The target was the delta subunit of the bacterial ATP synthase, from Eubacteriales, possibly one domain of it. In the enzyme, this subunit helps join the catalytic head to the peripheral stalk. All structures and binding effects below come from computation; nothing was measured at the bench.

Target sequence: MTVTAQNYALVLGELNLDEQQIKAAETLLRENPLLTQVLSDPRVRFAEKEKCLDRIFTPPFSSFMKVLCKHERVYALTEIFEAYQDLCRQKAGTVQAQLLCVEPPSAEQTEKMRAFVKKKFGAVNVELDIAVQPDLLGGFILRCGDCEYDRSVKGKLDKLQQKLTGEVK

The binder was a 78-residue minibinder with three helices.

Starting sequence: DEEEEEEEEAKEFAKSLKNLSIESLQKIIKIFIKKFRNQRGGGESEEEKKKKRKLISMIFELIILVVELQQEKKKKKQ

The two are predicted to dock like this:
Amino acid sequence: MTVTAQNYALVLGELNLDEQQIKAAETLLRENPLLTQVLSDPRVRFAEKEKCLDRIFTPPFSSFMKVLCKHERVYALTEIFEAYQDLCRQKAGTVQAQLLCVEPPSAEQTEKMRAFVKKKFGAVNVELDIAVQPDLLGGFILRCGDCEYDRSVKGKLDKLQQKLTGEVK
Amino acid sequence: DEEEEEEEEAKEFAKSLKNLSIESLQKIIKIFIKKFRNQRGGGESEEEKKKKRKLISMIFELIILVVELQQEKKKKKQ
């Protein structure tokens, strides 16, 4: 994700538009790639782009689109919207984690795992996705972001087998 | 003035195509965009610049028509 797209996403977030308004605008633009194609064309006069944007969108979003046209950044719209969604997630303080278990955890075990993720990653909210994987033989694997915490019996056995295979012919 | 007349002509052209499907309108828009992109840049006469403005006006009015038709379809699906 580029710094340019992140900067435009910050601007988009300050326009006092609710998420539904921004989602509707994103949908309209995604459904009309010919519009973005023409808005991206430097041979089209800026005045003509402005008139079109005023017909399709209302302020403040129409003004945002005009800035993108003037600075030739319409090509980055998809990345800008993705960066905006990332900013929304960060503002909510939500972390996503996956827990792989041999059997479904109890409510108490689930809440202990949520508390661990909250503490470890400094999160306000945790979205914990629980999956049952019996071939772990015991323990668990926790995946969060780019990190993996393998506390499974299968993981321990795999490491032991790898060591024995390398030492024994 | 001339630009206002060109804009009104483009609006009337788009209205004449109102009964076409969204898919057909999109095909026409692609043809007009291709025609616009095939015109030579630089060293243009005032007549060539005027033709470009008319073509762009038609392209935008057709795009606006497609957007309006898409919005109408969403209301009917409620």
């Amino acid at each position: 994700m580029t710094v340019t797209a992140q900067n435009y996403a910050l601007v988009l977030g300050e326009l006092n538009l609710d998420e539904q308004q921004i989602k509707a605008a994103e949908t309209l633009l995604r459904e009309n790639p010919l519009l973005t194609q023409v808005l991206s064309d430097p041979r089209v006069r800026f005045a003509e782009k402005e008139k079109c944007l005023d017909r399709i969108f209302t302020p403040p979003f129409s003004s945002f689109m005009k800035v993108l046209c003037k600075h030739e950044r319409v090509y980055a719209l998809t990345e800008i919207f993705e960066a905006y969604q990332d900013l929304c997630r960060q503002k909510a303080g939500t972390v996503q984690a996956q827990l792989l278990c041999v059997e479904p955890p109890s409510a108490e075990q689930t809440e202990k795992m949520r508390a661990f993720v909250k503490k470890k990653f400094g999160a306000v909210n945790v979205e914990l996705d629980i999956a049952v994987q019996p071939d772990l033989l015991g323990g668990f694997i926790l995946r969060c972001g780019d990190c993996e915490y393998d506390r499974s019996v299968k993981g321990k056995l795999d490491k032991l087998q790898q060591k024995l295979t390398g030492e024994v012919k | 003035d001339e630009e206002e007349e060109e804009e009104e002509e483009a609006k009337e052209f788009a209205k004449s195509l109102k009964n076409l499907s969204i898919e057909s309108l999109q095909k026409i828009i692609k043809i007009f965009i291709k025609k616009f992109r095939n015109q030579r840049g630089g060293g243009e006469s005032e007549e060539e610049k005027k033709k470009k403005r008319k073509l762009i006006s038609m392209i935008f009015e057709l795009i606006i028509l497609v957007v309006e038709l898409q919005q109408e379809k969403k209301k009917k699906k409620q």

The site lay mostly on target helices, with loop residues N32, D41, R43, V44 and R45 between them. It mixed greasy residues (L28, L34, L35, V38, V44, I56) with many basic ones (R43, R45, K49, K51, R55) and a few acids (E31, D41, E48). In the starting model, binder helix 2 lay against L34, V38, R43 and V44, while helix 3 ran from V44 and E48 past R55 to L28 and E31. Helix 1 supplied acids near R45 and K51.

Each candidate carried one or more replacements and was compared with the parent sequence, meaning the best design up to that point. A candidate became the new parent only if it ranked above the old one.

## Candidate 1: I33K/R37H/I56W

Two replacements fell on binder helix 2 and one on helix 3. I33 had lain against the target's L34 and V38, R37 had made a hydrogen bond through its backbone to target R43, and I56 had covered V44 and E48.

The candidate was predicted to be very harmful, and the parent sequence stayed. The model could not place the three new side chains reliably, so there were no new contacts to read. A likely contributor was I33K, which set a charged lysine where an isoleucine had met two greasy target residues.

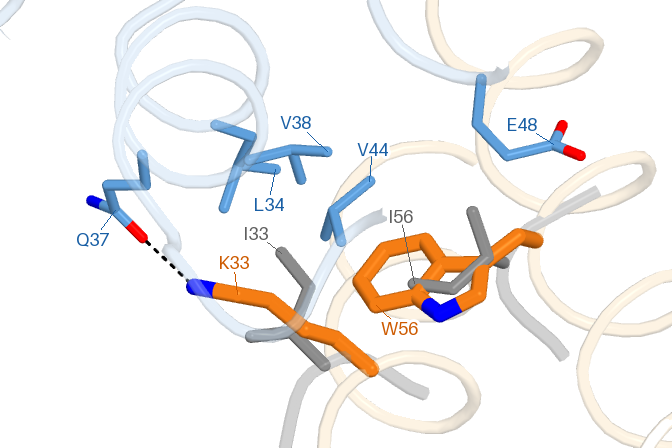
Close-up of binder replacements I33K and I56W near target L34, Q37, V38, V44 and E48, with old side chains gray, new ones orange and target residues blue. Dashes in these pictures mark polar contacts in a single prediction; some don't hold up in repeat predictions, and the text doesn't count them.

## Candidate 2: I29K/F36D/I56N

All three positions had been hydrophobic. On helix 2, I29 touched target L34 and F36 lay on R43 and V44; on helix 3, I56 covered V44 and E48.

The calculation strongly disfavored this combination, and the parent was kept. Again no trustworthy placement emerged for the new residues. The probable reason was the loss of three greasy side chains at once to charged or polar ones, though their separate shares cannot be told.

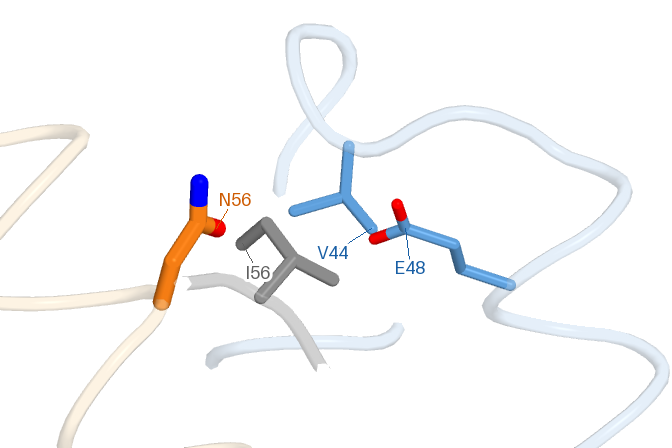
Close-up of binder replacement I56N beside target V44 and E48.

## Candidate 3: E3I/K30F/K74A

E3 on helix 1 had formed a salt bridge with target R45, and K74 near the end of helix 3 had formed one with target E31. K30 on helix 2 had rested against L34.

This candidate scored below the parent, which was retained. I3 and A74 held no lasting contact with the target, and F30 only grazed L34. The binder's R53 also moved away from target R45, a like charge whose departure should not have hurt. The loss of two salt bridges probably mattered, since neither isoleucine nor alanine can replace a charge.

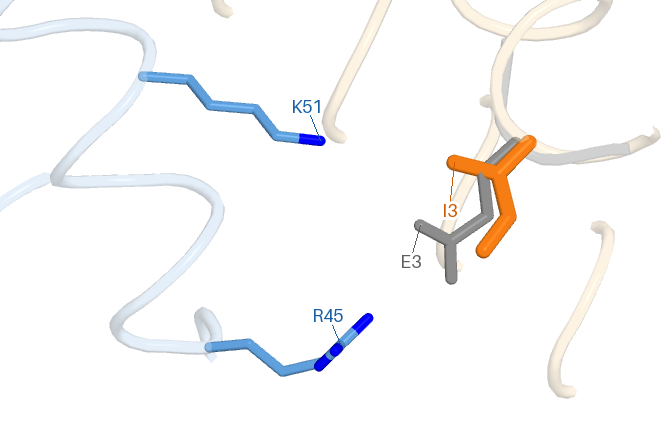
Close-up of binder replacement E3I near target R45 and K51.

## Candidate 4: Q71E/K77N

Both positions were on the last stretch of helix 3. Q71 had made only slight contact with target L28, and K77 had no steady contact.

The pair was predicted to be harmless, ranking about level with the parent, which stayed in place. Neither E71 nor N77 held a steady contact. Little had been at stake at either position, which probably explains the flat result.

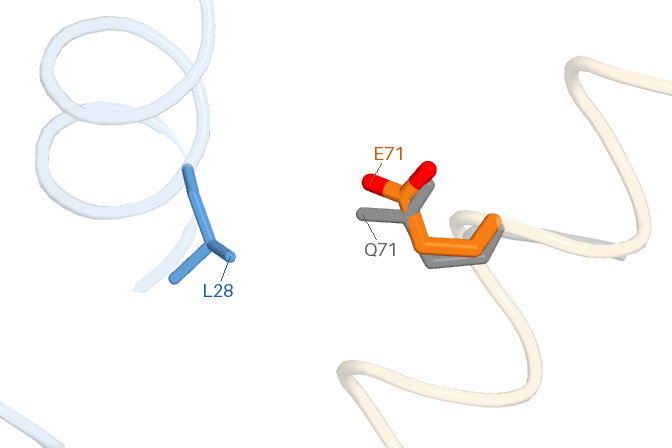
Close-up of binder replacement Q71E near target L28.

## Candidate 5: R37Y/I64Q

R37 had bonded to target R43 through its backbone. I64, on helix 3, had lain against the target's R55 and I56.

The modelled interaction became much weaker, and the parent sequence did not change. The new side chains had no dependable position. I64Q offers one plausible cause, because a polar glutamine took over from a greasy residue facing I56; the contribution of R37Y remained unresolved.

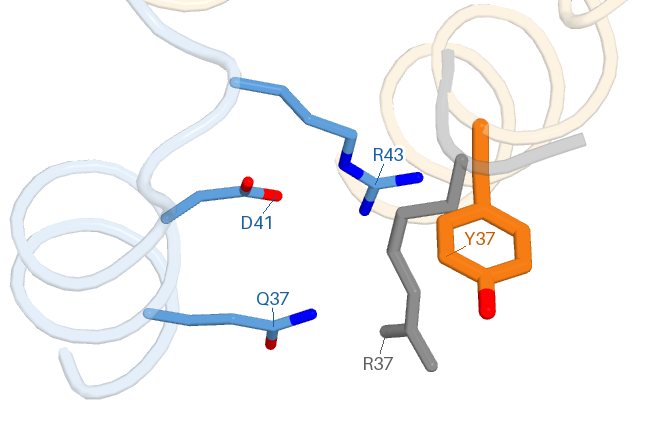
Close-up of binder replacement R37Y near target Q37, D41 and R43.

## Candidate 6: E3P/Q39I/I56R

E3 had paired with target R45, and I56 had covered V44 and E48. Q39, in the loop after helix 2, had no steady contact with the target.

Binding was predicted to be far worse, so the parent was kept. None of the three new residues was placed with confidence. I56R probably contributed by putting a positive charge against V44 and close to the basic R43 and R45, even with E48 nearby.

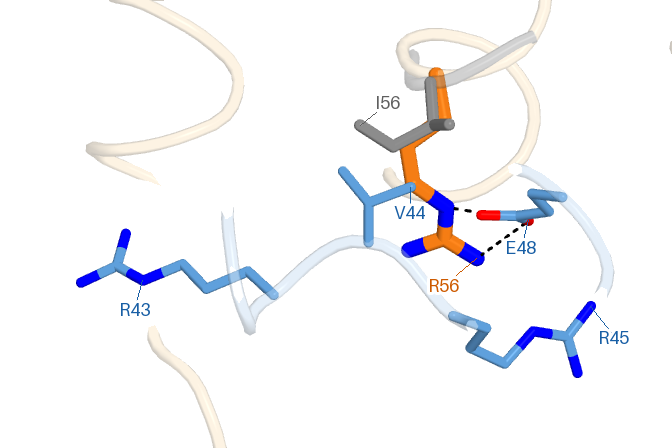
Close-up of binder replacement I56R near target R43, V44, R45 and E48.

## Candidate 7: R37Y/I56N/I63Y

R37 had its backbone hydrogen bond to target R43, I56 its contacts with V44 and E48, and I63, on helix 3, its contact with target L35.

The calculation placed this candidate far below the parent, which remained. As the new residues could not be located reliably, the contacts do not single out a culprit. Polar asparagine in place of I56 was a likely part of the problem.

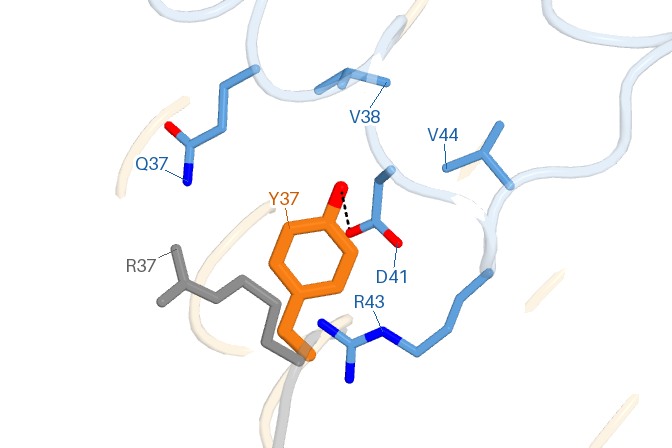
Close-up of binder replacement R37Y near target Q37, V38, D41, R43 and V44.

## Candidate 8: Q39L/K52R

Neither old residue had a steady contact with the target: Q39 sat in the loop after helix 2, and K52 on helix 3.

The candidate was predicted to bind better than the parent and replaced it, so Q39L and K52R were carried forward. L39 now made a hydrogen bond to target R43 through its backbone, and R52 came just within reach of R43. Elsewhere, the binder's unchanged I59 settled against V38. The added contacts near R43 and V38 probably helped, but the two replacements were not tested apart.

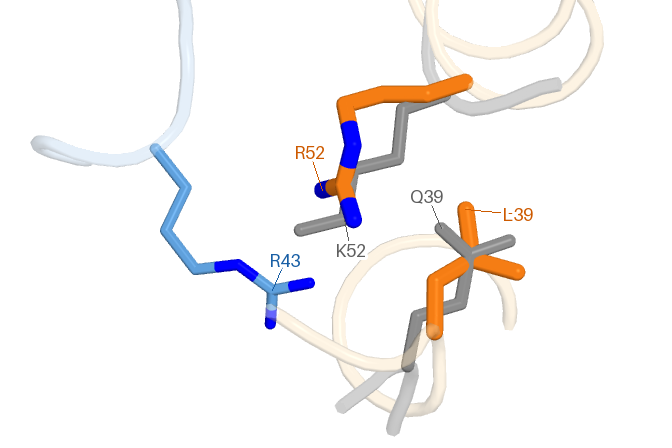
Close-up of binder replacements Q39L and K52R near target R43.

## Candidate 9: I59F/I64E

Both replacements were on helix 3 of the new parent. I59 had its recently gained contact with target V38, and I64 lay on R55 and I56.

The effect was predicted to be severely harmful, and the parent stayed. Neither new side chain had a reliable position. Glutamate at 64 might have been expected to attract R55, but its charge probably suited the greasy I56 poorly. Whether the bulkier F59 also hurt cannot be separated.

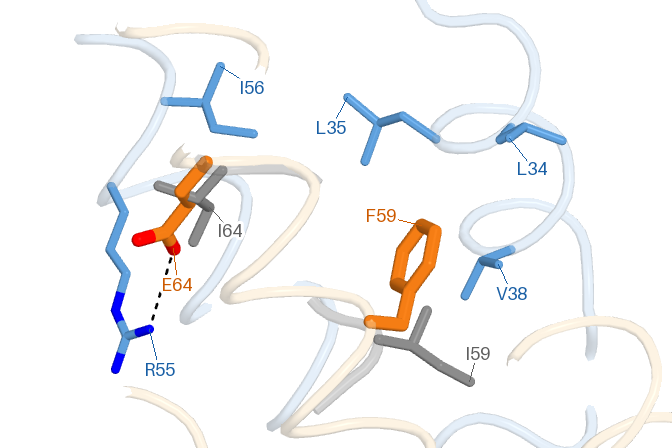
Close-up of binder replacements I59F and I64E near target L34, L35, V38, R55 and I56.

## Candidate 10: F36L/L39I/I56K

F36 had lain on target R43 and V44, L39 had held its backbone hydrogen bond to R43, and I56 had covered V44 and E48.

This version scored far below the parent, which was not replaced. No new contact could be trusted. F36L and L39I swapped one hydrophobic residue for another, whereas I56K brought a charge to the side of V44, making it the more likely source of trouble.

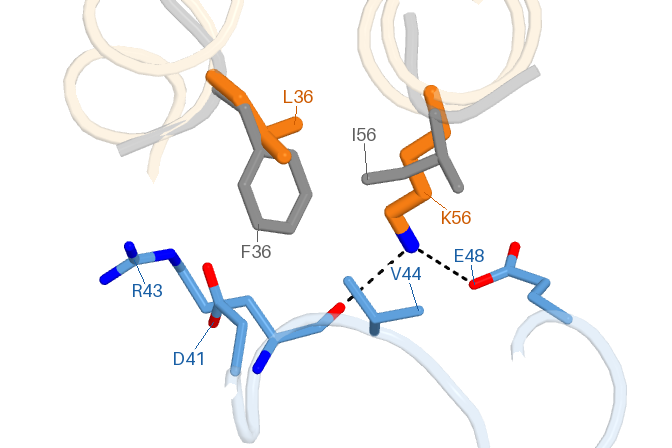
Close-up of binder replacements F36L and I56K near target D41, R43, V44 and E48.

## Candidate 11: E3Q/G41L/V67A

E3 had its salt bridge with target R45. G41, in the loop after helix 2, had only brushed R43, and V67 on helix 3 had lain against L28.

The candidate was disfavored by the calculation, and the parent held. L41 gained a fuller contact with R43, and the binder's Q70 formed a hydrogen bond to the backbone of target E31. Against that, Q3 touched K51 only lightly, A67 made slight contact with L28 and N32, I56 lost E48, and I59 lost V38. The smaller alanine and the uncharged glutamine probably gave up more than L41 brought.

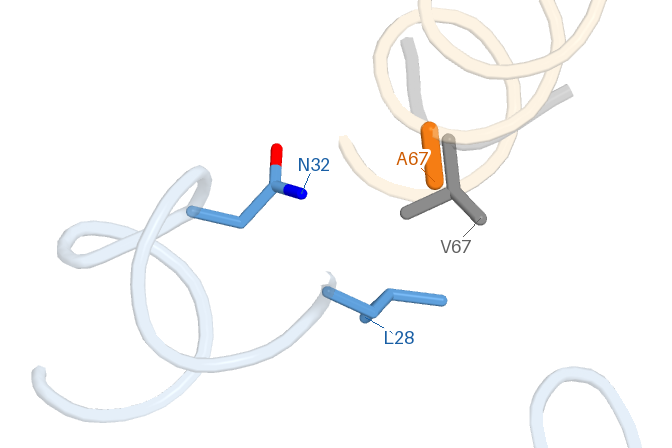
Close-up of binder replacement V67A near target L28 and N32.

## Candidate 12: F36E/R40Y

F36 had rested on target R43 and V44. R40, in the neighboring loop, had made slight contact with R43.

The modelled interaction weakened greatly, and the parent was unchanged. E36 formed a salt bridge with R43 but also came near D41, a like charge. Y40 still only brushed R43, while the binder's F60 and I64 gained contacts with target K49 and C52. The new salt bridge apparently did not repay the loss of the aromatic ring's contact with V44.

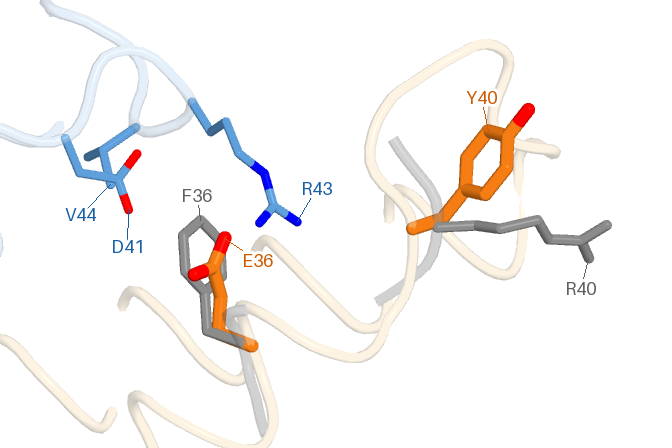
Close-up of binder replacements F36E and R40Y near target D41, R43 and V44.

## Candidate 13: E3Q/L39E/I56M

E3 had paired with target R45, L39 had bonded to R43 through its backbone, and I56 had covered V44 and E48.

Predicted binding was again far worse, leaving the parent in place. M56 kept both of its predecessor's contacts, as might be expected of another hydrophobic residue. Q3 had no steady contact, E39 barely reached R43, and I59 lost V38. These losses point away from M56, but they do not fully explain so large a drop.

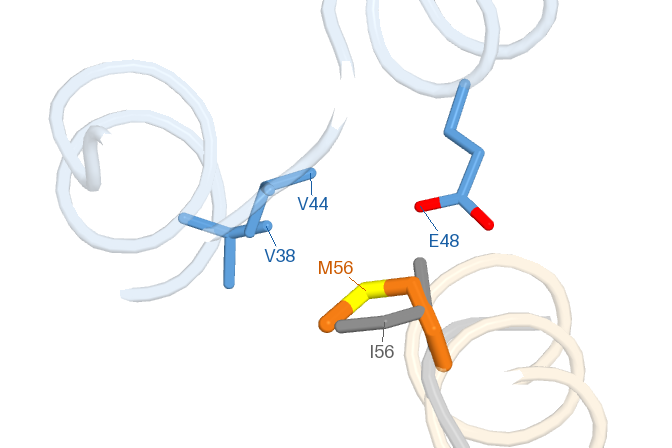
Close-up of binder replacement I56M near target V38, V44 and E48.

## Candidate 14: I31A/G41V/K49E

I31 on helix 2 and K49 on helix 3 had no steady contact with the target. G41, in the loop, had only brushed R43.

This candidate scored above the parent and became the new one, carrying I31A, G41V and K49E forward. E49 formed a salt bridge with target R45, and the binder's R52 now lay against R45 too. E3 lost its own salt bridge with R45, while A31 and V41 changed little at the interface. Exchanging a lysine for an acid beside a basic target residue was the likeliest gain, though the three replacements came together.

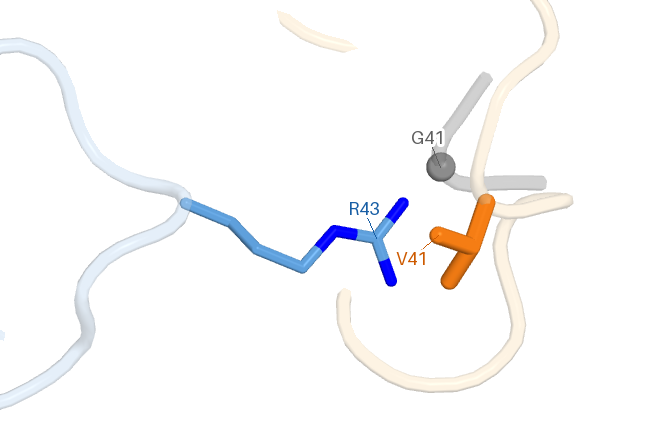
Close-up of binder replacement G41V near target R43.

## Candidate 15: Q26E/F36L/E61D

Q26 on helix 2 had touched target L34, F36 had lain on R43 and V44, and E61 on helix 3 had formed a salt bridge with R55.

The candidate was predicted to be harmful, and the parent stayed. E26 kept L34 and D61 kept its salt bridge. L36 stayed on R43, adding a backbone hydrogen bond to it, but lost V44. I33 also lost L34, and L39 lost its backbone hydrogen bond to R43. Leucine's smaller, non-aromatic side chain may have covered this corner less well.

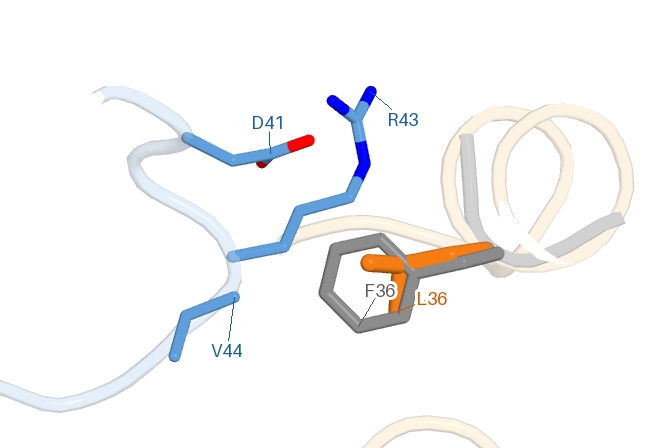
Close-up of binder replacement F36L near target D41, R43 and V44.

## Candidate 16: F36L/R40P/E61D

F36 had again covered target R43 and V44, R40 had grazed R43, and E61 had been paired with R55.

The calculation ranked this one below the parent, which was kept. L36 touched R43 but not V44, P40 had no steady contact, and D61 preserved the salt bridge. The loss of the phenylalanine's contact with V44 was a plausible cause, although R40P could have added to it.

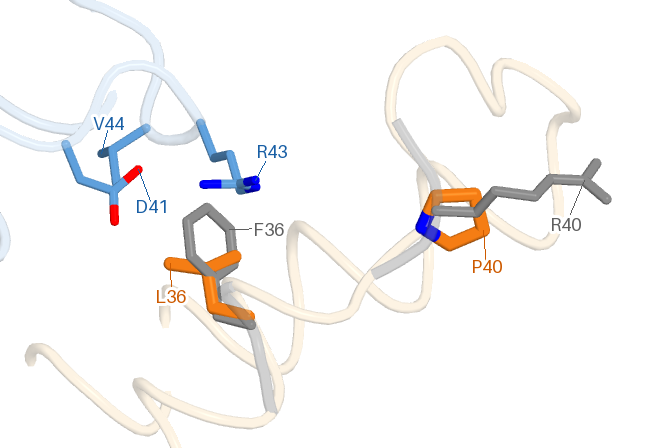
Close-up of binder replacements F36L and R40P near target D41, R43 and V44.

## The best design and what this target wants

The best design was the parent left by candidate 14, with I31A, Q39L, G41V, K49E and K52R relative to the start. It was predicted to bind better than the starting sequence, with a confidently modelled interface.

Final sequence: DEEEEEEEEAKEFAKSLKNLSIESLQKIIKAFIKKFRNLRVGGESEEEEKKRRKLISMIFELIILVVELQQEKKKKKQ

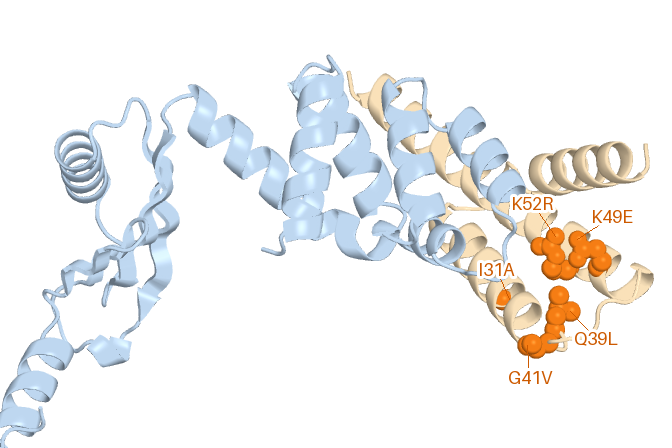
The whole final complex, with the target pale blue, the binder pale orange and the side chains that differ from the start shown as orange spheres.

The predictions favored a greasy core on helices 2 and 3. Binder I29, I33, F36, I56, I59, F60, I63, I64 and V67 faced target residues including L34, V38, V44, L35, I56 and L28. Charged or polar replacements at 29, 33, 36, 56 and 64 always appeared in candidates that fell far behind, though always in company. Position 36 seemed to want an aromatic ring: leucine, aspartate and glutamate all appeared only in losing candidates. At 56, methionine kept the contacts, but its candidate still failed, so its own effect is open.

Around that core, the predictions favored charges matched to the target: acids at 49 and 61 facing R45 and R55, and a lysine at 74 facing E31. Glutamate at 3 was less clearly needed, since its salt bridge vanished in the best design. At 39, leucine was present in both improvements, while isoleucine and glutamate appeared only in poor combinations. R37 was best left alone on this evidence, as histidine and tyrosine appeared only in candidates that fell far behind.

The main things to avoid were charge or polarity against the greasy patch, and lost salt bridges at its rim. The far end of helix 3, at 71 and 77, tolerated change.